# Substitutions in a minibinder against a methyltransferase-like protein

The starting design is a three-helix minibinder of 64 residues, set against a largely helical site on a methylated-DNA-protein-cysteine methyltransferase-like protein. All structures and binding effects described here are predicted by computation, not measured in a laboratory.

Target sequence: MSESSAPDPRRQALFQALAAIPPGRVVSYGQLAELAGLGRGARWAGWMLGRLPKGSTLPWHRVIAADGRPSLTRDSPSGREQRERLRAEGVMLHEDRVDMRRYRWNPAEGVE

Starting design: SWREYRRGYLRRLEREGPGDDPRFRRMARKVRRALDDPEVSDKKAFLYAAALLVIKRRVRRRRQ

Folding the sequences together gives this model.
């Protein structure tokens, strides 16, 4: 997918969902896809995140596996960056896991 | 446009969702207003639409 392609409302909805995650909160790949209205799109969401342009300001670091483990390995530069950015936002990791009960974003809580 | 995509999705949720739950209905009205109001930013309209999905899932869990 490139910026010159015709707009795909699914891709746009995914990026809007991604951009909406507040600092200090995380979502799973499945939750991101559901928030974007894609249903069972967790694999597609992960694929799209892996193809973000360099220099993207979208908060890809806030998307992690459902069990709380960041999917990018601690041994990679991107995996280290993800953990650093999460910690800088006050998201604690214990044994390389985020407590999803504490840090998972719930967009309904502020607007009910 | 993505607003047209979300309006269609909202209509689907209203037909197939837990339509009589008051929290679902109240949020669905907010989403419809936001999608129809050009003064509401795309980000804010999206947040309401996302919140509706969370409320739908919670209502369905409580009724199981």

Binder helix 1 lies against the target's Pro9, Gln12, Ala13 and Gln16 and the backbone from Leu35 to Gly37. Helix 3 covers a nonpolar target surface that includes Ala17, Ala20, Leu35, Trp105, Pro107 and Ala108, and forms salt bridges to Glu34 and Glu112. Helix 2 touches the target's Val111. This design is the first baseline, and every substitution is made in the binder.

Design 1. With leucine in place of Trp2, the design scores far above the baseline and replaces it. Tryptophan in helix 1 rests against the target's Gln12 and Gln16, whereas leucine meets Gln12 and Ala13. Binder Arg6 trades a hydrogen bond to the target's Leu35 backbone for one to Gln16, and binder Arg12 gains one to the target's Gly37 backbone. The smaller side chain may let the helix settle more favorably.

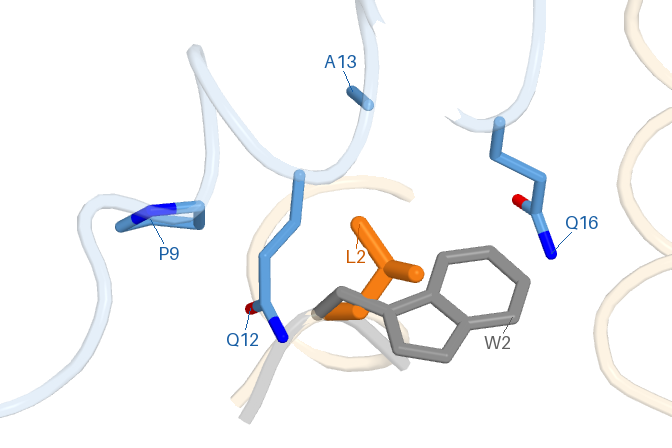
Leucine in place of Trp2 beside target Pro9, Gln12, Ala13 and Gln16, with the old side chain gray, the new one orange and target residues blue. Each close-up shows one of several predicted models, with close polar atoms joined by dashes; the text goes by what most predictions agree on, which may be fewer bonds.

Design 2. Histidine in place of Tyr5, phenylalanine in place of Tyr9 and tyrosine in place of Leu53 are together expected to help, and all are kept. Position 5 loses its packing and retains only a hydrogen bond to the target's Ala36 backbone. Position 9, now without a hydroxyl, loses its bond to the target's Glu34 backbone but stays against Gly37. Position 53 in helix 3 still contacts target Glu34 and Leu35, while binder Arg57 loses its salt bridge. These losses do not explain the gain, and no single substitution can be credited.

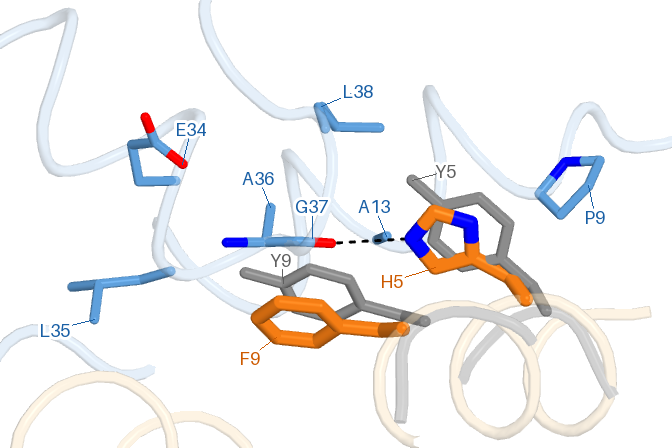
Histidine in place of Tyr5 and phenylalanine in place of Tyr9, with target Pro9, Ala13 and Glu34 through Leu38.

Design 3. Threonine in place of Val54 has a positive predicted effect and joins the baseline. The two similarly shaped side chains both sit against the target's Pro107 and Ala108, and elsewhere in helix 3, Phe46 gains contact with target Gln16. The added hydroxyl has no evident partner, so the cause is uncertain.

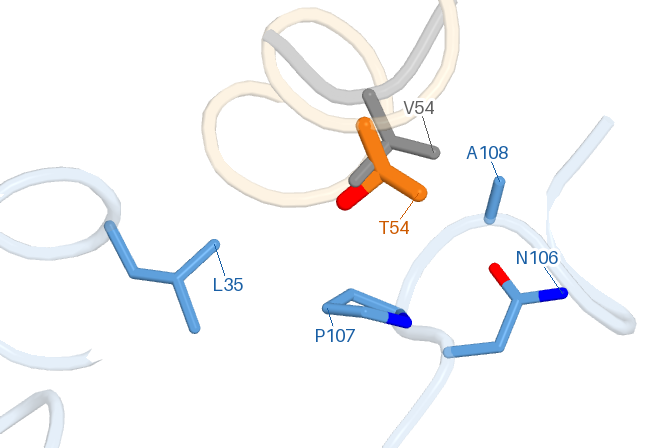
Threonine in place of Val54, with target Leu35, Asn106, Pro107 and Ala108.

Design 4. The combination of glutamine in place of Arg58 and leucine in place of Arg60 scores above the baseline and is carried forward. Near the end of helix 3, position 58 gives up a salt bridge with the target's Glu112 and now only grazes Asn106. Position 60 has no lasting target contact in either form. Less crowding of positive charge in this arginine-rich stretch may help, although the contacts themselves offer no explanation.

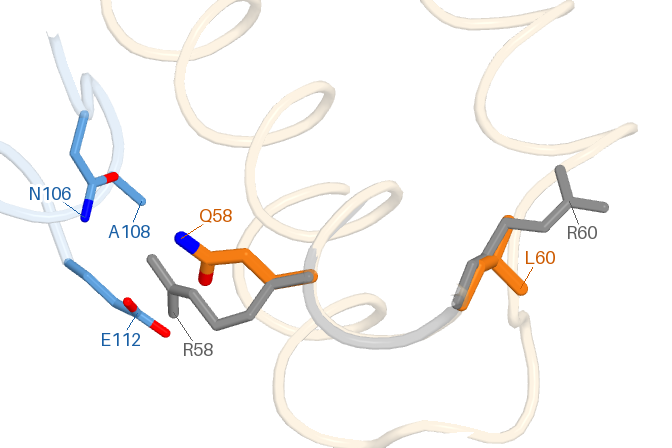
Glutamine in place of Arg58 and leucine in place of Arg60, with target Asn106, Ala108 and Glu112.

Design 5. Arginine in place of Lys44 and valine in place of Phe46 leave the prediction about the same, and neither is kept. Both are in helix 3, but only position 46 engages the target. Its ring spans target Ala17, Ala20, Leu35 and Trp105, whereas valine reaches only Gln16. New contacts, from binder Phe9 to target Ala36 and from binder Asp42 to target Gln16, may offset the loss.

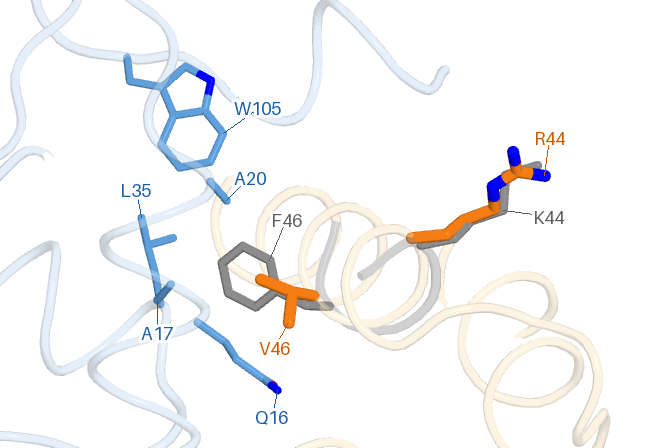
Valine in place of Phe46 and arginine in place of Lys44, with target Gln16, Ala17, Ala20, Leu35 and Trp105.

Design 6. Valine in place of Phe46, on its own, scores level with the baseline, which stands. The same exchange of contacts recurs, so it does not depend on position 44. Despite its broad packing, the ring appears replaceable.

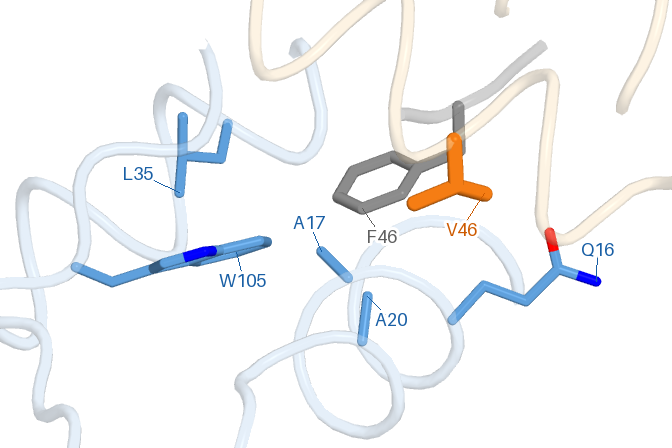
Valine in place of Phe46, with target Gln16, Ala17, Ala20, Leu35 and Trp105.

Design 7. Arginine in place of Lys43 and lysine in place of Arg57 are expected to make little difference and are not adopted. Both helix 3 substitutions preserve positive charge. Before and after, position 43 only brushes the target's Gln16, and position 57 has no stable partner.

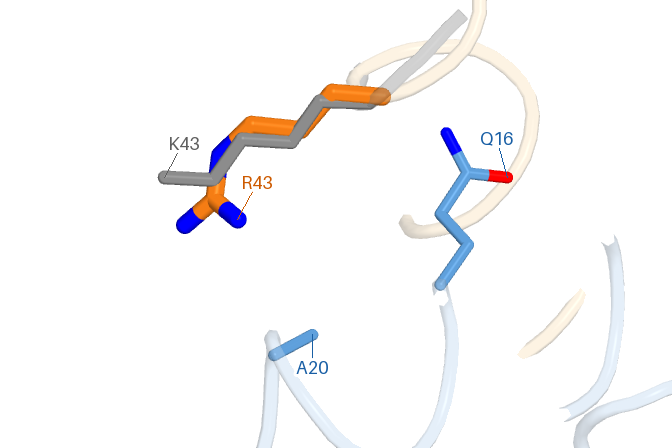
Arginine in place of Lys43, with target Gln16 and Ala20.

Design 8. For threonine in place of Gly19, the predicted effect is neutral, and glycine stays. Neither residue engages the target from this loop, which seems to tolerate a less flexible amino acid.

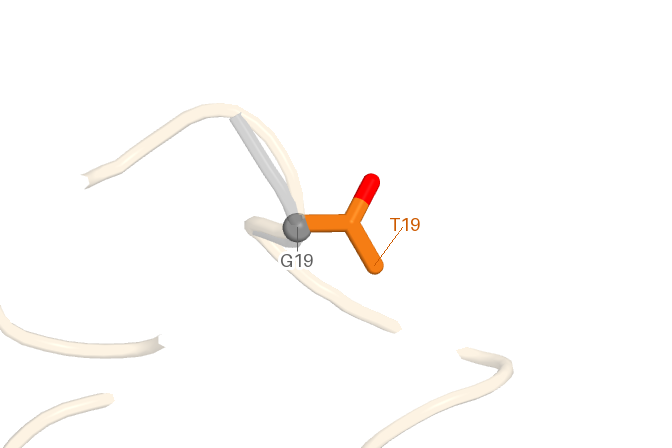
Threonine in place of Gly19, with no target residue near enough to draw.

Design 9. Phenylalanine in place of Leu2, aspartate in place of Glu4 and histidine in place of Phe9 are together expected to hurt, and are dropped. The ring at position 2 regains contact with the target's Gln16, while binder Arg6 shifts from that residue back to the target's Leu35 backbone, echoing the starting design. Position 4 holds no target contact. Histidine at position 9 stays on target Gly37 but trades packing against Leu35 for a hydrogen bond to the Glu34 backbone. Bulk at position 2 or polarity at position 9 could each be responsible.

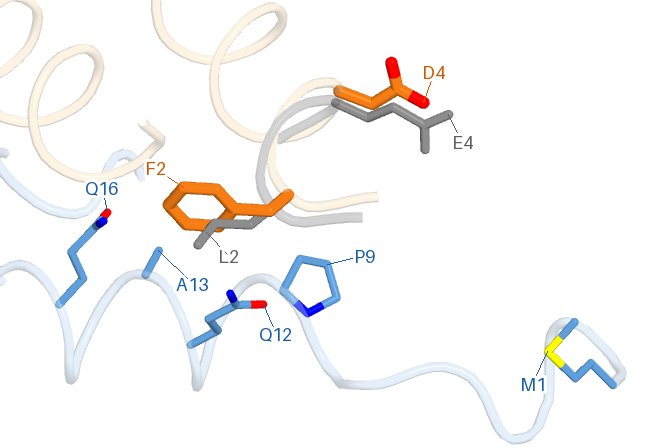
Phenylalanine in place of Leu2 and aspartate in place of Glu4, with target Met1, Pro9, Gln12, Ala13 and Gln16.

Design 10. Proline in place of Ser41 scores about even with the baseline and is not retained. This loop position has no persistent target contact either way. Binder Phe46 loses touch with target Leu35, at no apparent cost.

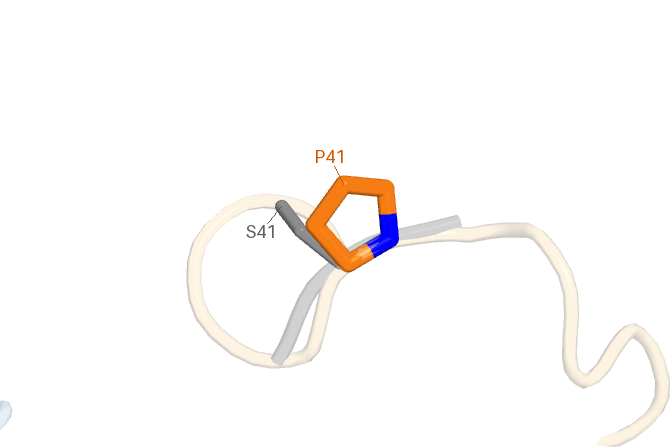
Proline in place of Ser41, with no target residue within drawing range.

Design 11. Aspartate in place of Glu4 has no appreciable predicted effect, so the baseline holds. The shorter side chain keeps its charge and still lacks a firm target contact. This suggests that the decline in design 9 comes from position 2, position 9 or both.

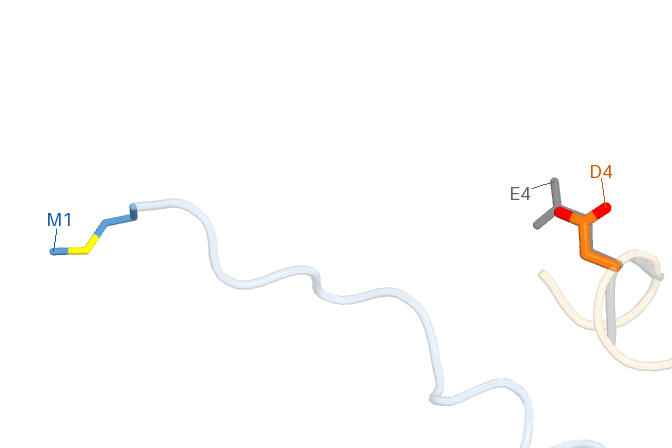
Aspartate in place of Glu4, with target Met1.

Design 12. With histidine in place of Asp21, arginine in place of Lys43 and valine in place of Phe46, the design roughly matches the baseline and is set aside. Loop position 21 remains unengaged, and position 43 loses its faint contact with target Gln16. Valine again leaves the nonpolar patch for that glutamine, to which binder Asp42 again gains a possibly compensating hydrogen bond.

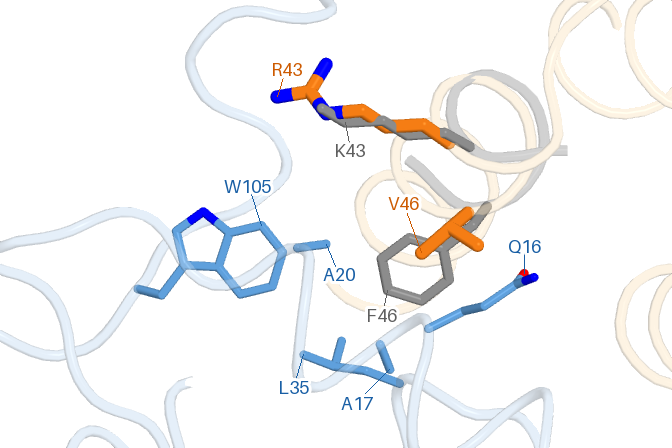
Valine in place of Phe46 and arginine in place of Lys43, with target Gln16, Ala17, Ala20, Leu35 and Trp105.

Design 13. Arginine in place of Phe9 scores far below the baseline and is rejected. Arginine keeps the packing against target Leu35 and Gly37 and adds hydrogen bonds to the Glu34 and Leu35 backbone, while binder Phe46 loses target Trp105. The new bonds probably do not repay the cost of drawing a flexible, charged group out of water. A flat, nonpolar ring can cover the exposed backbone of a glycine without that penalty.

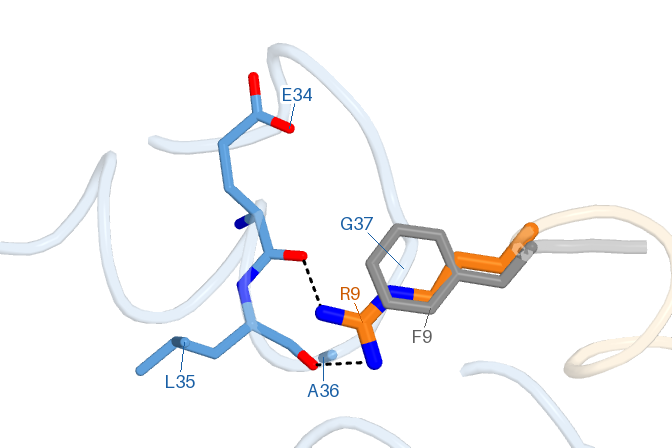
Arginine in place of Phe9, with target Glu34, Leu35, Ala36 and Gly37.

Design 14. Leucine in place of Arg6, serine in place of Glu39 and lysine in place of Arg57 have a neutral predicted effect overall, and none is kept. Position 6 loses its hydrogen bond to the target's Gln16, which suggests that this bond is dispensable. Loop position 39 and position 57 form no lasting target contacts before or after.

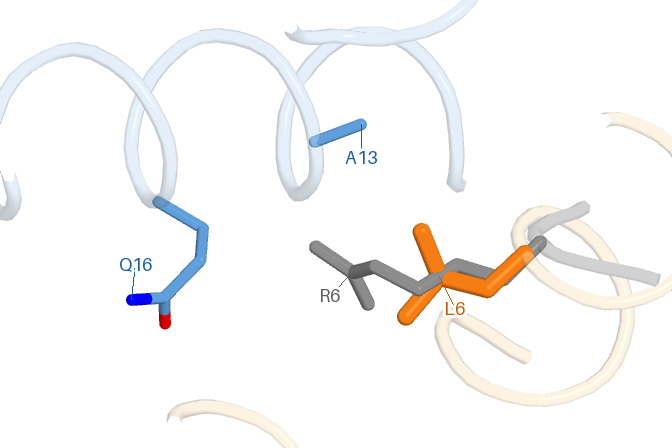
Leucine in place of Arg6, with target Ala13 and Gln16.

Design 15. Aspartate in place of Glu4, leucine in place of Arg6 and glutamate in place of Gln58 are together expected neither to help nor to hurt, leaving the baseline unchanged. Position 4 remains free, the bond from position 6 to target Gln16 disappears again, and the new glutamate accepts a hydrogen bond from target Asn106. The loss and gain may cancel, or both may matter little.

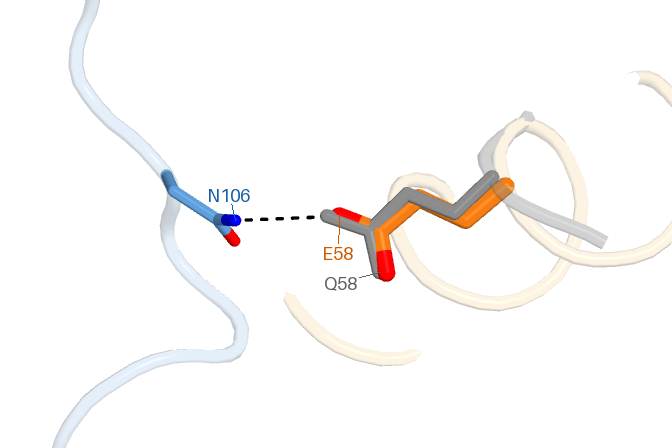
Glutamate in place of Gln58, with target Asn106.

Design 16. Tyrosine in place of Ile55 scores on a par with the baseline and is not adopted. Isoleucine in helix 3 lies against the target's Ala108 and Glu112, whereas tyrosine only skims Ala108. Binder Arg23 also loses its salt bridge to target Glu112, and binder Phe9 its contact with target Leu35. The contacts do not show why these losses are tolerated.

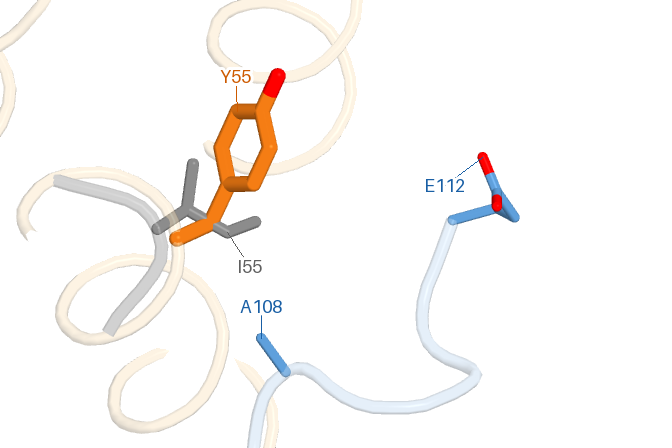
Tyrosine in place of Ile55, with target Ala108 and Glu112.

Design 17. For asparagine in place of Ile55, the predicted effect is negative, and isoleucine stays. Like tyrosine, asparagine hardly reaches target Ala108. In binder helix 2, Arg23 and Met27 stop packing against the target's Glu112, and binder Lys30 moves its hydrogen bond from the backbone of target Val111 to that of Glu112. Since tyrosine gives up the same direct contacts without penalty, the problem may be that a small polar residue supports the surrounding helices poorly.

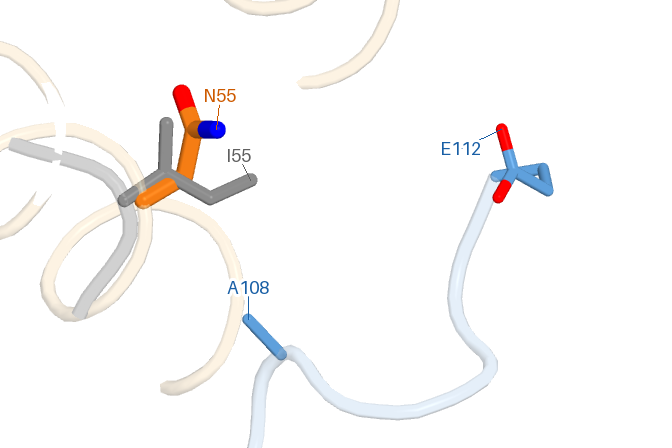
Asparagine in place of Ile55, with target Ala108 and Glu112.

Design 4 is the best overall. It scores far above the starting design, has a confidently predicted interface, and carries Leu2, His5, Phe9, Tyr53, Thr54, Gln58 and Leu60.

Final design: SLREHRRGFLRRLEREGPGDDPRFRRMARKVRRALDDPEVSDKKAFLYAAALYTIKRQVLRRRQ

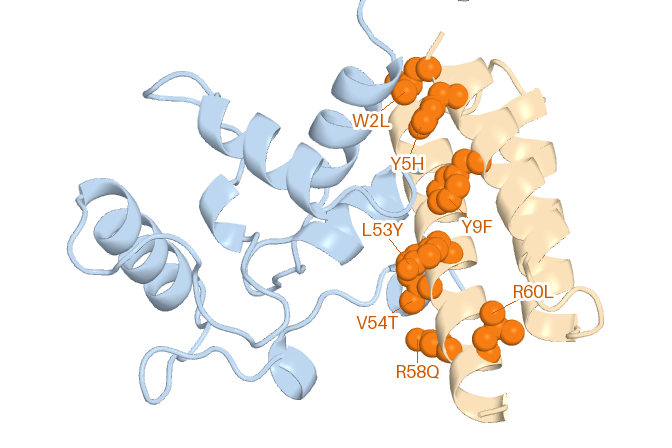
The whole final complex, with the target pale blue, the binder pale orange and side chains that differ from the start as orange spheres.

Against this target, the predictions most clearly favor two features of binder helix 1: leucine over bulky tryptophan at position 2, facing target Gln12 and Ala13, and a nonpolar ring at position 9, over target Leu35 and Gly37. In helix 3 they favor threonine over valine at position 54, against target Pro107 and Ala108, and a side chain with substantial nonpolar surface at position 55. Position 46 accepts phenylalanine or valine. Binder Met27, Leu47, Tyr48, Ala50 and Ala51 also pack against the target's C-terminal stretch, but their preferences are untested, and His5, Tyr53, Gln58 and Leu60 are supported only in combinations.

The predictions argue against arginine at binder position 9 and asparagine at position 55. They show no gain from the loop substitutions or lysine and arginine exchanges tried, and extra hydrogen bonds or salt bridges are an unreliable guide. Overall they favor well-sized, mostly nonpolar side chains where the binder's helices meet the target.